# An antibody Fv against a DnaB-like helicase domain

Our starting design was an antibody Fv that sat across helical and loop residues of its target, a DNA helicase DnaB-like N-terminal domain-containing protein from an Acidobacteriota bacterium. Nothing was measured here: every structure and every effect on binding was computed.

Target sequence: MDEAERHLSTAEMERSLLAALCASALDPQTHAEILERLAVHTYANPDHKVIFGALLKMPRASAQHIRETLSARLTLLGFPDIDVEPIFELAPPSPERIRTLLHQLSR

Starting design: VH: EVQLVESGGGLVQPGGSLRLSCAASGFTFDKFATSWVRQAPGKGLEWVATIFIKKDKIYYLDSVKGRFTISRDSSKNTLYLQMNSLRAEDTAVYYCAPRTRYNFWYWGQGTLVTVSS VL: DIQMTQSPSSLSASVGDRVTITCKASQNLHLGFAWYQQKPGKAPKTLIYLIDTLETGVPSRFSGSGSGTDFTLTISSLQPEDFATYFCLQFYSELKTFGQGTKVEIK

Here is the predicted structure of the unmutated complex.
């Protein structure tokens, strides 16, 4: 792991895992592990906690459905001004990267 | 370092007017929605008004609508509460509190307004 | 208007006790809920926002829980500096509403 990866902030790690959830291409076990970790995580960026709450209500949604509907779901939850573009702009992390992120957030 | 200083409180008769000021340093009011919250002596907290980053978005407690005006002067980094037609029930310590969409992340020490004959 | 009802209005407890304060909202708040602490003669400060997120610098003995309309603040082991009044706040609506407060006194 290079030093650039060791300097990711907690908020950047949160964003990367949320991007993984929005891609919906994960095997079911990895998807469940992300959900379990993010459910107990103490969020550095509170927007990420709210985005996670919205994603929990979309457990089988395709990546395209999430992209099309996430802002509307956030509006229904009372958060119309949250910017979701940072989540969708980030390339989803690889399965190996996900496991590293999950380990780093557990510490 | 963040600092908020409220001022302009005092004694005033019913029907009178006061202008409260909240001077900020360490952040700008242009970056945060900001509220006035009041607390009557020995009582709980009551939200009064909010001015959002976009100046045309302002909300008031129903009982102060038409009597109080919240405003912001960006050149002085100062928030104001103009209070007209004051009533005894307006007696309170008034706090200036910038907020996110989730919480009031800082509070001044407050300024006391007493409305009595 | 969203009404917030706290219970109890006051309590007395000993150092080391587990203390629980509840707040009930007149409608679903989703994540728009916070707890504040106020000591005599001081401005309030945030303890918890988004139901269960601790504000920076708040000791881990404080925790928040709940969902929908029912919310709980727990102090796991009461300390002398926790003598204060605690307020719940709904942050869901632009017309913010506080609970009436719970005064915690140390025996």
């Amino acid at each position: 792991m290079d030093e650039a990866e060791r300097h990711l902030s907690t908020a950047e790690m949160e964003r990367s895992l949320l991007a993984a959830l929005c891609a919906s291409a994960l095997d079911p076990q990895t998807h469940a592990e992300i959900l379990e970790r993010l459910a107990v995580h103490t969020y550095a960026n509170p927007d990420h906690k709210v985005i996670f709450g919205a994603l929990l209500k979309m457990p089988r949604a395709s990546a395209q459905h999430i992209r099309e509907t996430l802002s509307a779901r956030l509006t229904l939850l009372g958060f119309p001004d949250i910017d979701v573009e940072p989540i969708f702009e980030l390339a989803p992390p690889s399965p190996e990267r996900i496991r590293t992120l999950l380990h780093q957030l557990s510490r | 370092e963040v600092q908020l200083v409220e001022s302009g409180g005092g004694l005033v008769q019913p029907g009178g007017s006061l202008r409260l000021s909240c001077a900020a340093s360490g952040f700008t009011f242009d970056k945060f929605a900001t509220s006035w919250v009041r607390q009557a002596p020995g009582k709980g907290l009551e939200w009064v008004a909010t001015i959002f980053i976009k100046k045309d978005k302002i909300y008031y407690l129903d009982s102060v609508k038409g009597r109080f005006t919240i405003s912001r002067d960006s050149s002085k980094n100062t928030l104001y509460l103009q209070m007209n037609s004051l009533r005894a029930e307006d007696t309170a310590v008034y706090y200036c509190a910038p907020r996110t969409r989730y919480n009031f992340w800082y509070w001044g020490q407050g300024t006391l307004v007493t409305v009595s004959s | 208007d969203i009404q917030m009802t706290q219970s109890p209005s006051s309590l007395s407890a000993s150092v080391g006790d587990r203390v629980t304060i509840t707040c009930k909202a007149s409608q679903n708040l989703h994540l728009g809920f916070a707890w504040y602490q106020q000591k005599p003669g001081k401005a309030p400060k945030t303890l918890i926002y988004l139901i269960d997120t601790l504000e920076t610098g708040v000791p881990s003995r404080f925790s928040g829980s709940g969902s929908g309309t029912d919310f709980t603040l727990t102090i796991s082991s009461l300390q002398p500096e926790d003598f204060a009044t605690y307020f719940c706040l709904q942050f869901y609506s632009e017309l913010k509403t506080f609970g009436q407060g719970t005064k915690v006194e140390i025996k």

Numbering runs sequentially along each chain, rather than by an antibody scheme. Heavy-chain CDR-H3 met target D47 and the hydrophobic residues around it, while the light chain covered target P46, K49, V50 and L77 through F79. We compared each step with the baseline, the best design up to that point.

## Step 1

We began with heavy-chain Y102S and light-chain Y49R/T53R. The CDR-H3 tyrosine had hydrogen-bonded to target D47 and rested against P46, V50 and F79. The framework tyrosine had touched target P46, and the CDR-L2 threonine had hydrogen-bonded to K49.

Together, these substitutions were predicted to strongly disfavor binding, and no reliable pose emerged. Losing aromatic surface while bringing arginines near target K49 may have been responsible.

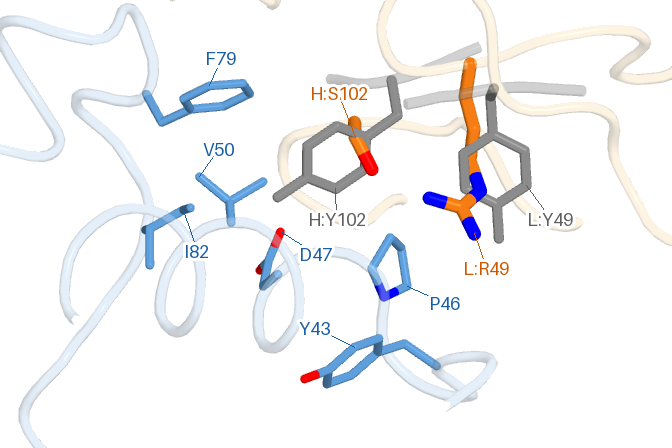
Heavy-chain Y102S and light-chain Y49R near target P46, D47 and F79, with old side chains gray, new ones orange and target residues blue. In every panel, a dashed line is a polar contact in that particular model; a bond that most other predictions lack is treated as absent in the text.

## Step 2

Next came heavy-chain R101E and light-chain T53Q. The arginine had formed a salt bridge with target D47 and leaned on F79 and I82; the threonine had bonded to target K49.

Checked in silico, this looked like a major downgrade, with no dependable placement. Glutamate facing aspartate probably turned attraction into repulsion.

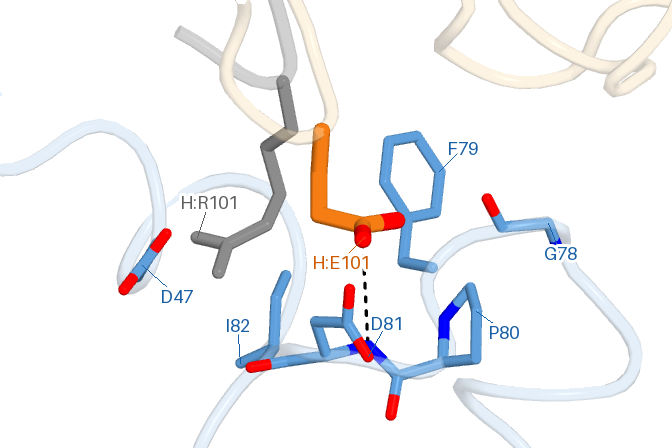
Heavy-chain R101E near target D47, F79 and I82.

## Step 3

Light-chain G32W/Y49H/Y92F changed a CDR-L1 glycine that grazed target F79, the tyrosine on target P46, and a CDR-L3 tyrosine against target L77 and G78.

Predicted binding was much weaker than the baseline's, and the pose was uncertain. Tryptophan may have been too bulky for the glycine's place.

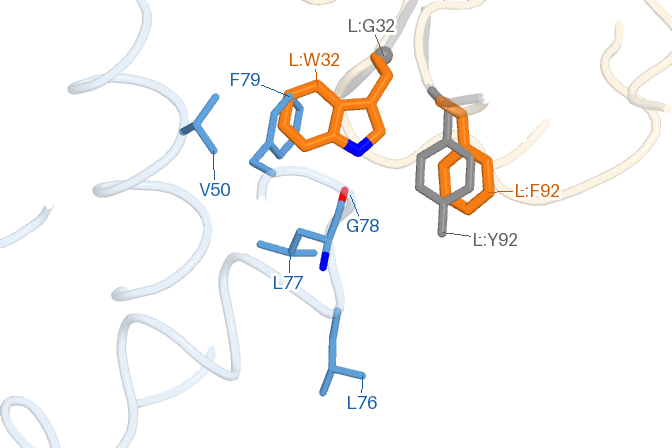
Light-chain G32W/Y92F, overlaid on the earlier pose, near target L77 and F79.

## Step 4

Light-chain H30A/D52Q/Y92Q replaced the histidine and tyrosine lying against target L77, and the aspartate paired with target K49.

When these were introduced, modelled binding weakened sharply, leaving no convincing pose. Uncovering the leucine and giving up a salt bridge could both have contributed.

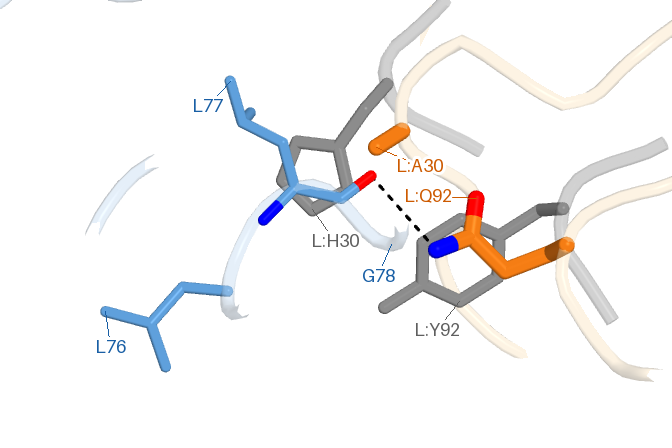
Light-chain H30A/Y92Q near target L76, L77 and G78.

## Step 5

Heavy-chain Y102R and light-chain L50K altered the tyrosine at target D47 and a CDR-L2 leucine nestled against target P46, K49 and V50.

The change seemed to hurt badly in the prediction, which found no secure pose. Positive charges likely suited this hydrophobic patch poorly, especially beside target K49.

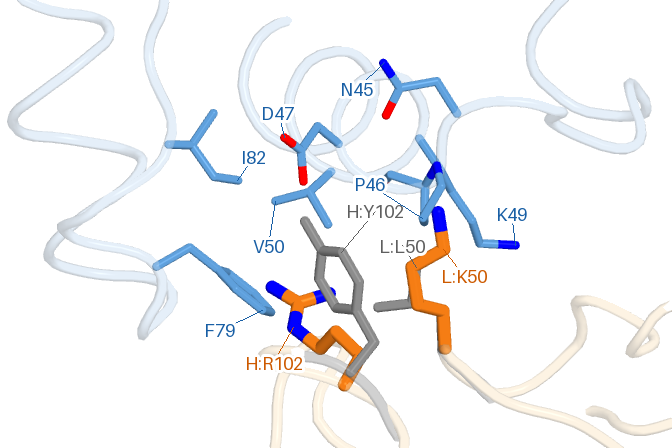
Heavy-chain Y102R and light-chain L50K, overlaid on the earlier pose, near target D47, K49 and V50.

## Step 6

We then tried heavy-chain F32A with light-chain G32S/F91H. Neither phenylalanine had touched the target consistently, and the glycine had only brushed target F79.

This interface was predicted to bind far better, and it became the baseline. The serine skimmed target L77 and F79, while the alanine and histidine made no lasting contact. CDR-H3, however, rearranged its contacts. Heavy-chain N103 now hydrogen-bonded to the target G78 backbone and lay against F79. Heavy-chain Y102 traded target V50 and F79 for I82, and heavy-chain R101 left target F79. The substitutions may have acted indirectly by letting the loop resettle, though none could be credited individually.

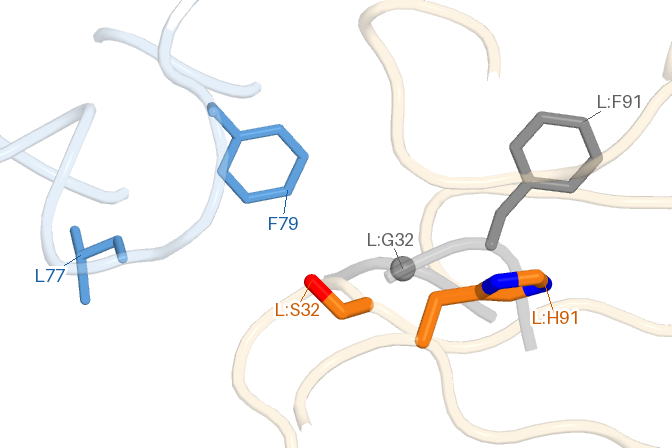
Light-chain G32S/F91H near target L77 and F79.

## Step 7

Heavy-chain Y102A/N103R changed the asparagine at target G78 and F79, and the tyrosine, which now bonded to both the side chain and backbone of target D47.

The pair was predicted to disfavor binding heavily, and no trustworthy pose remained. Alanine could not supply the tyrosine's ring or hydroxyl, and arginine was perhaps too long for the asparagine's site.

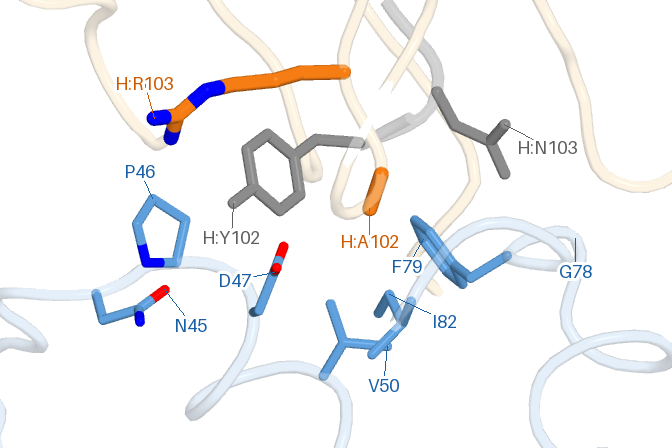
Heavy-chain Y102A/N103R near target D47, G78 and F79.

## Step 8

Light-chain L31Y/S32G/L50A replaced both leucines covering target K49, V50 and F79, and reverted the serine near target L77.

In silico, this was a severe downgrade, without a settled pose. Enlarging one leucine and shrinking the other may have spoiled a close hydrophobic fit.

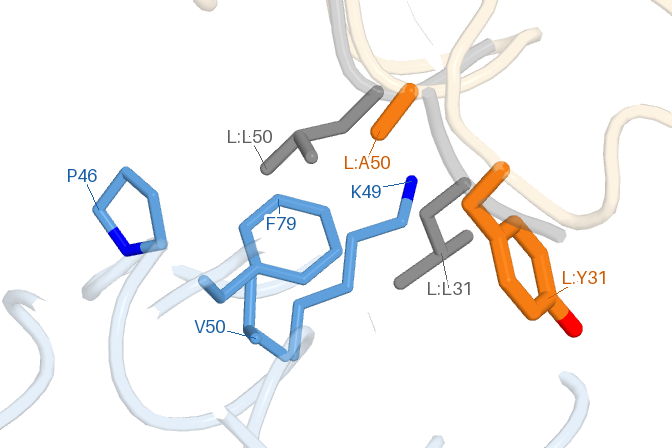
Light-chain L31Y/L50A, overlaid on the earlier pose, near target K49, V50 and F79.

## Step 9

Heavy-chain R101K came with light-chain S93G. The arginine had paired with target D47 and rested on D81; the CDR-L3 serine had no regular target contact.

Predicted binding was stronger than the baseline's, so both substitutions were carried forward. Lysine kept the salt bridge and lay against target I82, while the glycine remained out of contact. A slimmer cation may have fitted better, or glycine may have eased its loop.

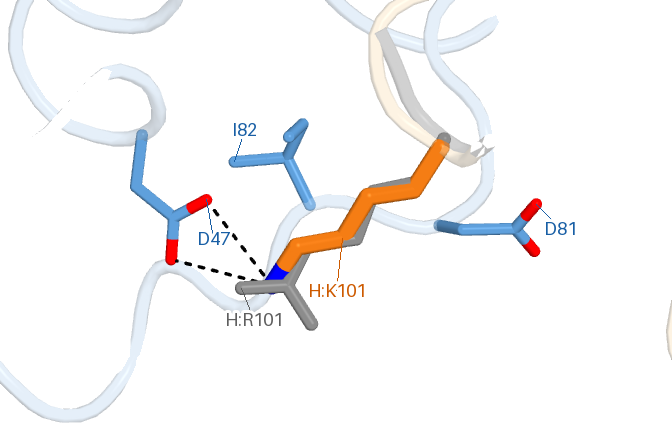
Heavy-chain R101K near target D47, D81 and I82.

## Step 10

Light-chain S32Y/L50F put aromatic rings in place of the serine skimming target L77 and F79 and the leucine against target K49, V50 and F79.

With these introduced, computed binding fell steeply and the placement became unreliable. Crowding seemed plausible, echoing the earlier tryptophan at light-chain position 32.

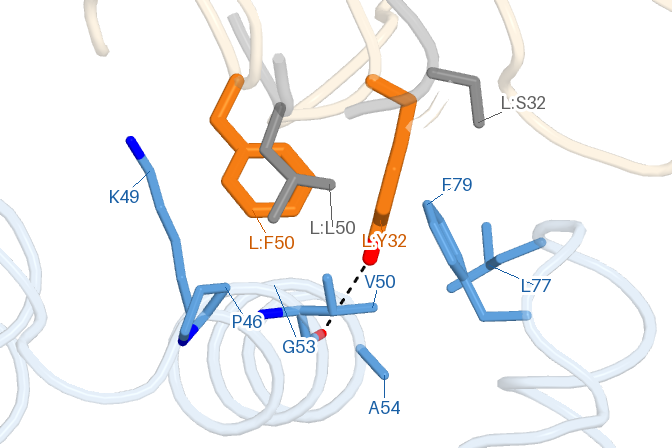
Light-chain S32Y/L50F near target V50, L77 and F79.

## Step 11

Heavy-chain I58T/T100Y changed residues without stable target contacts, and light-chain T53N changed a threonine that now only grazed target K49.

The combination seemed to hurt predicted binding considerably. The new asparagine hydrogen-bonded to target K49 and the tyrosine brushed D81, but heavy-chain N103 lost target F79. With other contacts also gained, the size of the drop was not explained.

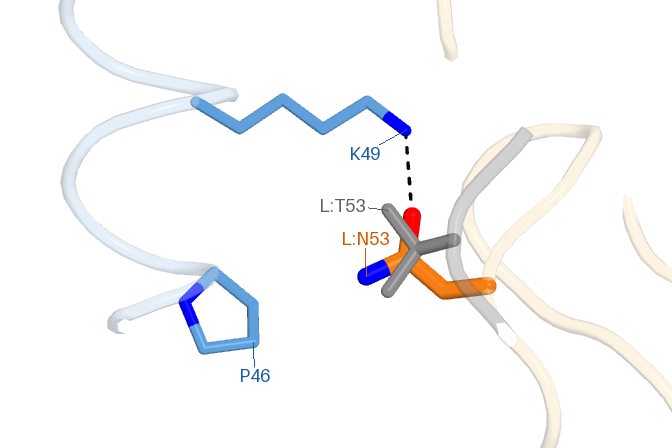
Light-chain T53N near target P46 and K49.

## Step 12

Light-chain H30E/L31V/D52Q replaced the histidine on target L77, the leucine on target K49, V50 and F79, and the aspartate paired with target K49.

The modelled interface bound worse. Glutamate kept target L77 and gained a salt bridge to R73, but valine scarcely reached F79, and glutamine scarcely reached K49. The new ion pair apparently did not make up for the old one and the lost packing.

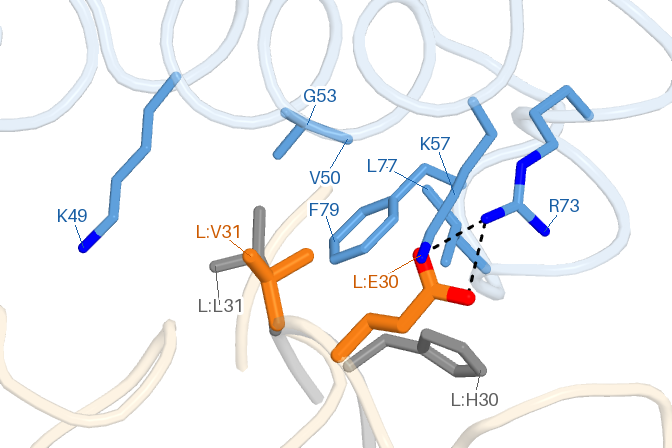
Light-chain H30E/L31V near target V50, R73, L77 and F79.

## Step 13

Heavy-chain I53P/N103R changed a CDR-H2 isoleucine with no persistent target contact and the asparagine holding target G78 and F79.

These substitutions were predicted to disfavor binding greatly. Neither new residue engaged the target steadily. Losing the asparagine's backbone hydrogen bond was a likely cost, consistent with step 7, although proline could also have disturbed CDR-H2.

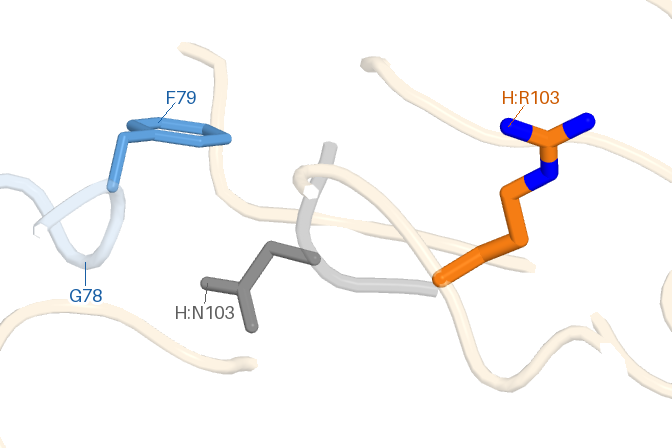
Heavy-chain N103R near target G78 and F79.

## Step 14

Heavy-chain R99M joined light-chain H30W/Y92L. The CDR-H3 arginine had formed a salt bridge with target D81, and both light-chain residues had touched target L77.

The in silico check suggested a downgrade. Tryptophan and leucine both held target L77, and tryptophan also reached K57, but methionine made no sustained contact. The missing charge pair probably outweighed the added packing.

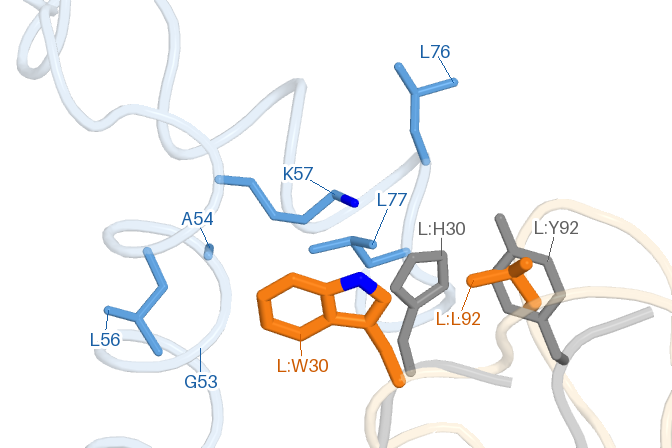
Light-chain H30W/Y92L near target K57 and L77.

## Step 15

Heavy-chain R99Q replaced the same partner of target D81, alongside light-chain Y49N/T53V, at positions lightly touching target P46 and K49, respectively.

Predicted binding was far below the baseline's. Glutamine and asparagine made no steady contacts, and valine merely brushed target K49. A neutral residue had again left the salt bridge unreplaced, though the light-chain substitutions may have deepened the loss.

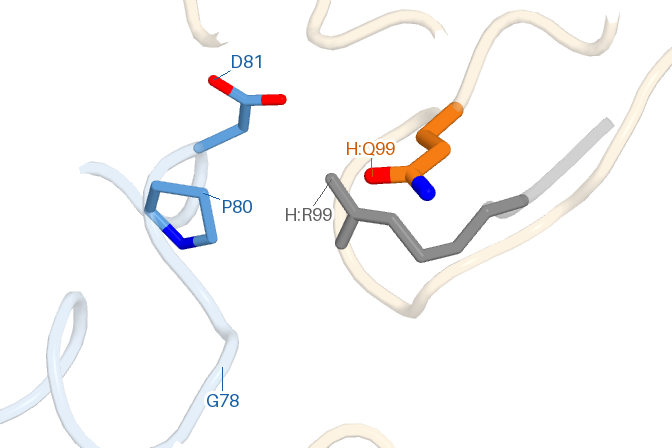
Heavy-chain R99Q near target G78, P80 and D81.

## Step 16

Heavy-chain T100Y/Y102A changed a threonine with no regular contact and the tyrosine against target P46, D47 and I82.

Once these were introduced, modelled binding weakened greatly. The new tyrosine found no steady partner. Alanine touched target P46 and F79 and bonded to D47 through its own backbone, but lost I82. Backbone bonding apparently could not stand in for the original side chain.

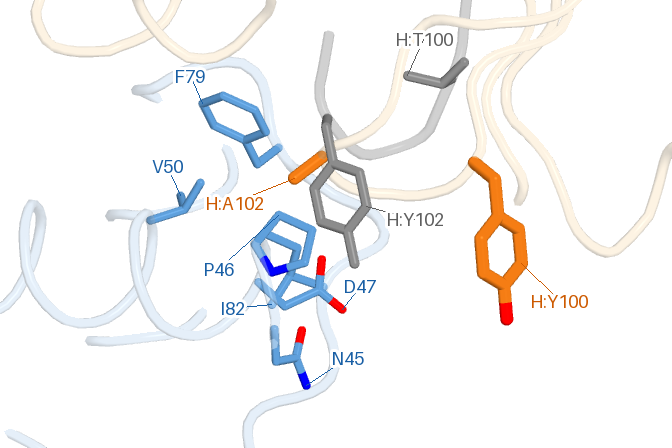
Heavy-chain T100Y/Y102A near target P46, D47, F79 and I82.

## Step 17

Heavy-chain F52N/Y102A paired the same tyrosine substitution at target D47 with one at a CDR-H2 phenylalanine lacking consistent target contact.

The change seemed very damaging in the model, and no credible pose appeared. Removal of the tyrosine, shared with other steep losses, was the likelier cause.

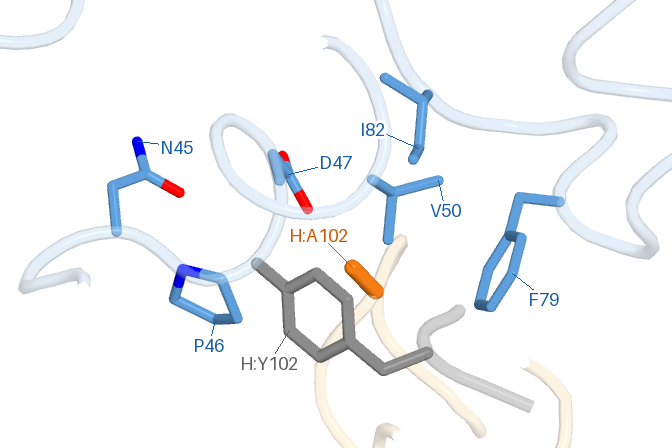
Heavy-chain Y102A near target P46, D47 and I82.

## Step 18

Heavy-chain K101R restored arginine where lysine had met target D47 and I82. Light-chain Y49F/T53S changed the residues grazing target P46 and K49.

This interface was predicted to bind much worse. Arginine kept the salt bridge and added a hydrogen bond to the target D81 backbone, phenylalanine rested on P46, and serine bonded to K49. Meanwhile, heavy-chain Y102 lost target I82 and heavy-chain N103 lost target F79. That shift may have mattered, but the contacts did not clearly explain so large a drop.

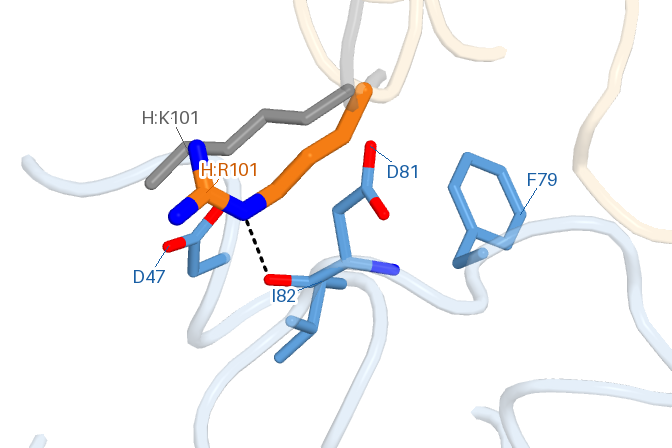
Heavy-chain K101R near target D47, D81 and I82.

## The final design and what the target wants

The best design came from step 9, carrying heavy-chain F32A/R101K and light-chain G32S/F91H/S93G. It was predicted to bind far better than the start, with a confidently modelled interface.

Final design: VH: EVQLVESGGGLVQPGGSLRLSCAASGFTFDKAATSWVRQAPGKGLEWVATIFIKKDKIYYLDSVKGRFTISRDSSKNTLYLQMNSLRAEDTAVYYCAPRTKYNFWYWGQGTLVTVSS VL: DIQMTQSPSSLSASVGDRVTITCKASQNLHLSFAWYQQKPGKAPKTLIYLIDTLETGVPSRFSGSGSGTDFTLTISSLQPEDFATYFCLQHYGELKTFGQGTKVEIK

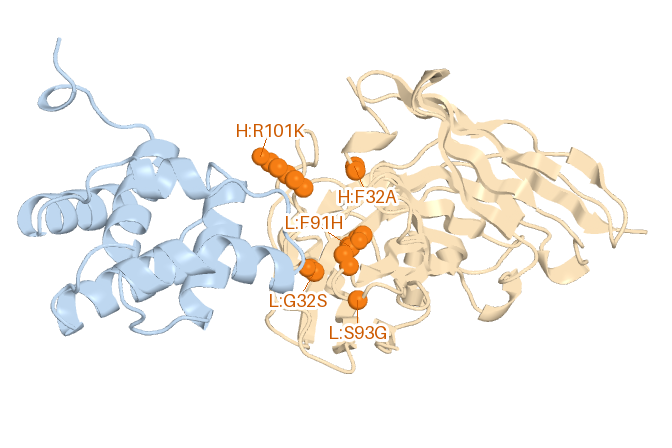
The final complex, with the target pale blue, the binder pale orange and side chains differing from the start as orange spheres.

Since substitutions always came in groups, single-position preferences remained inferences. In the heavy chain, the predictions favored positive charges at R99 and K101, facing target D81 and D47. They favored Y102 for its ring and hydrogen bonding around target P46, D47 and I82, and compact, polar N103 against target G78 and F79.

In the light chain, they favored leucines at 31 and 50 over target V50 and F79, acidic D52 opposite target K49, and H30 and Y92 covering target L77. Position 32 fared best small.

The predictions argued against bulky rings at light-chain 32, cations near target K49, neutralizing or reversing the salt bridges, and replacing heavy-chain Y102 or N103. Extra contacts at the edges did not compensate in the models when this core was disturbed.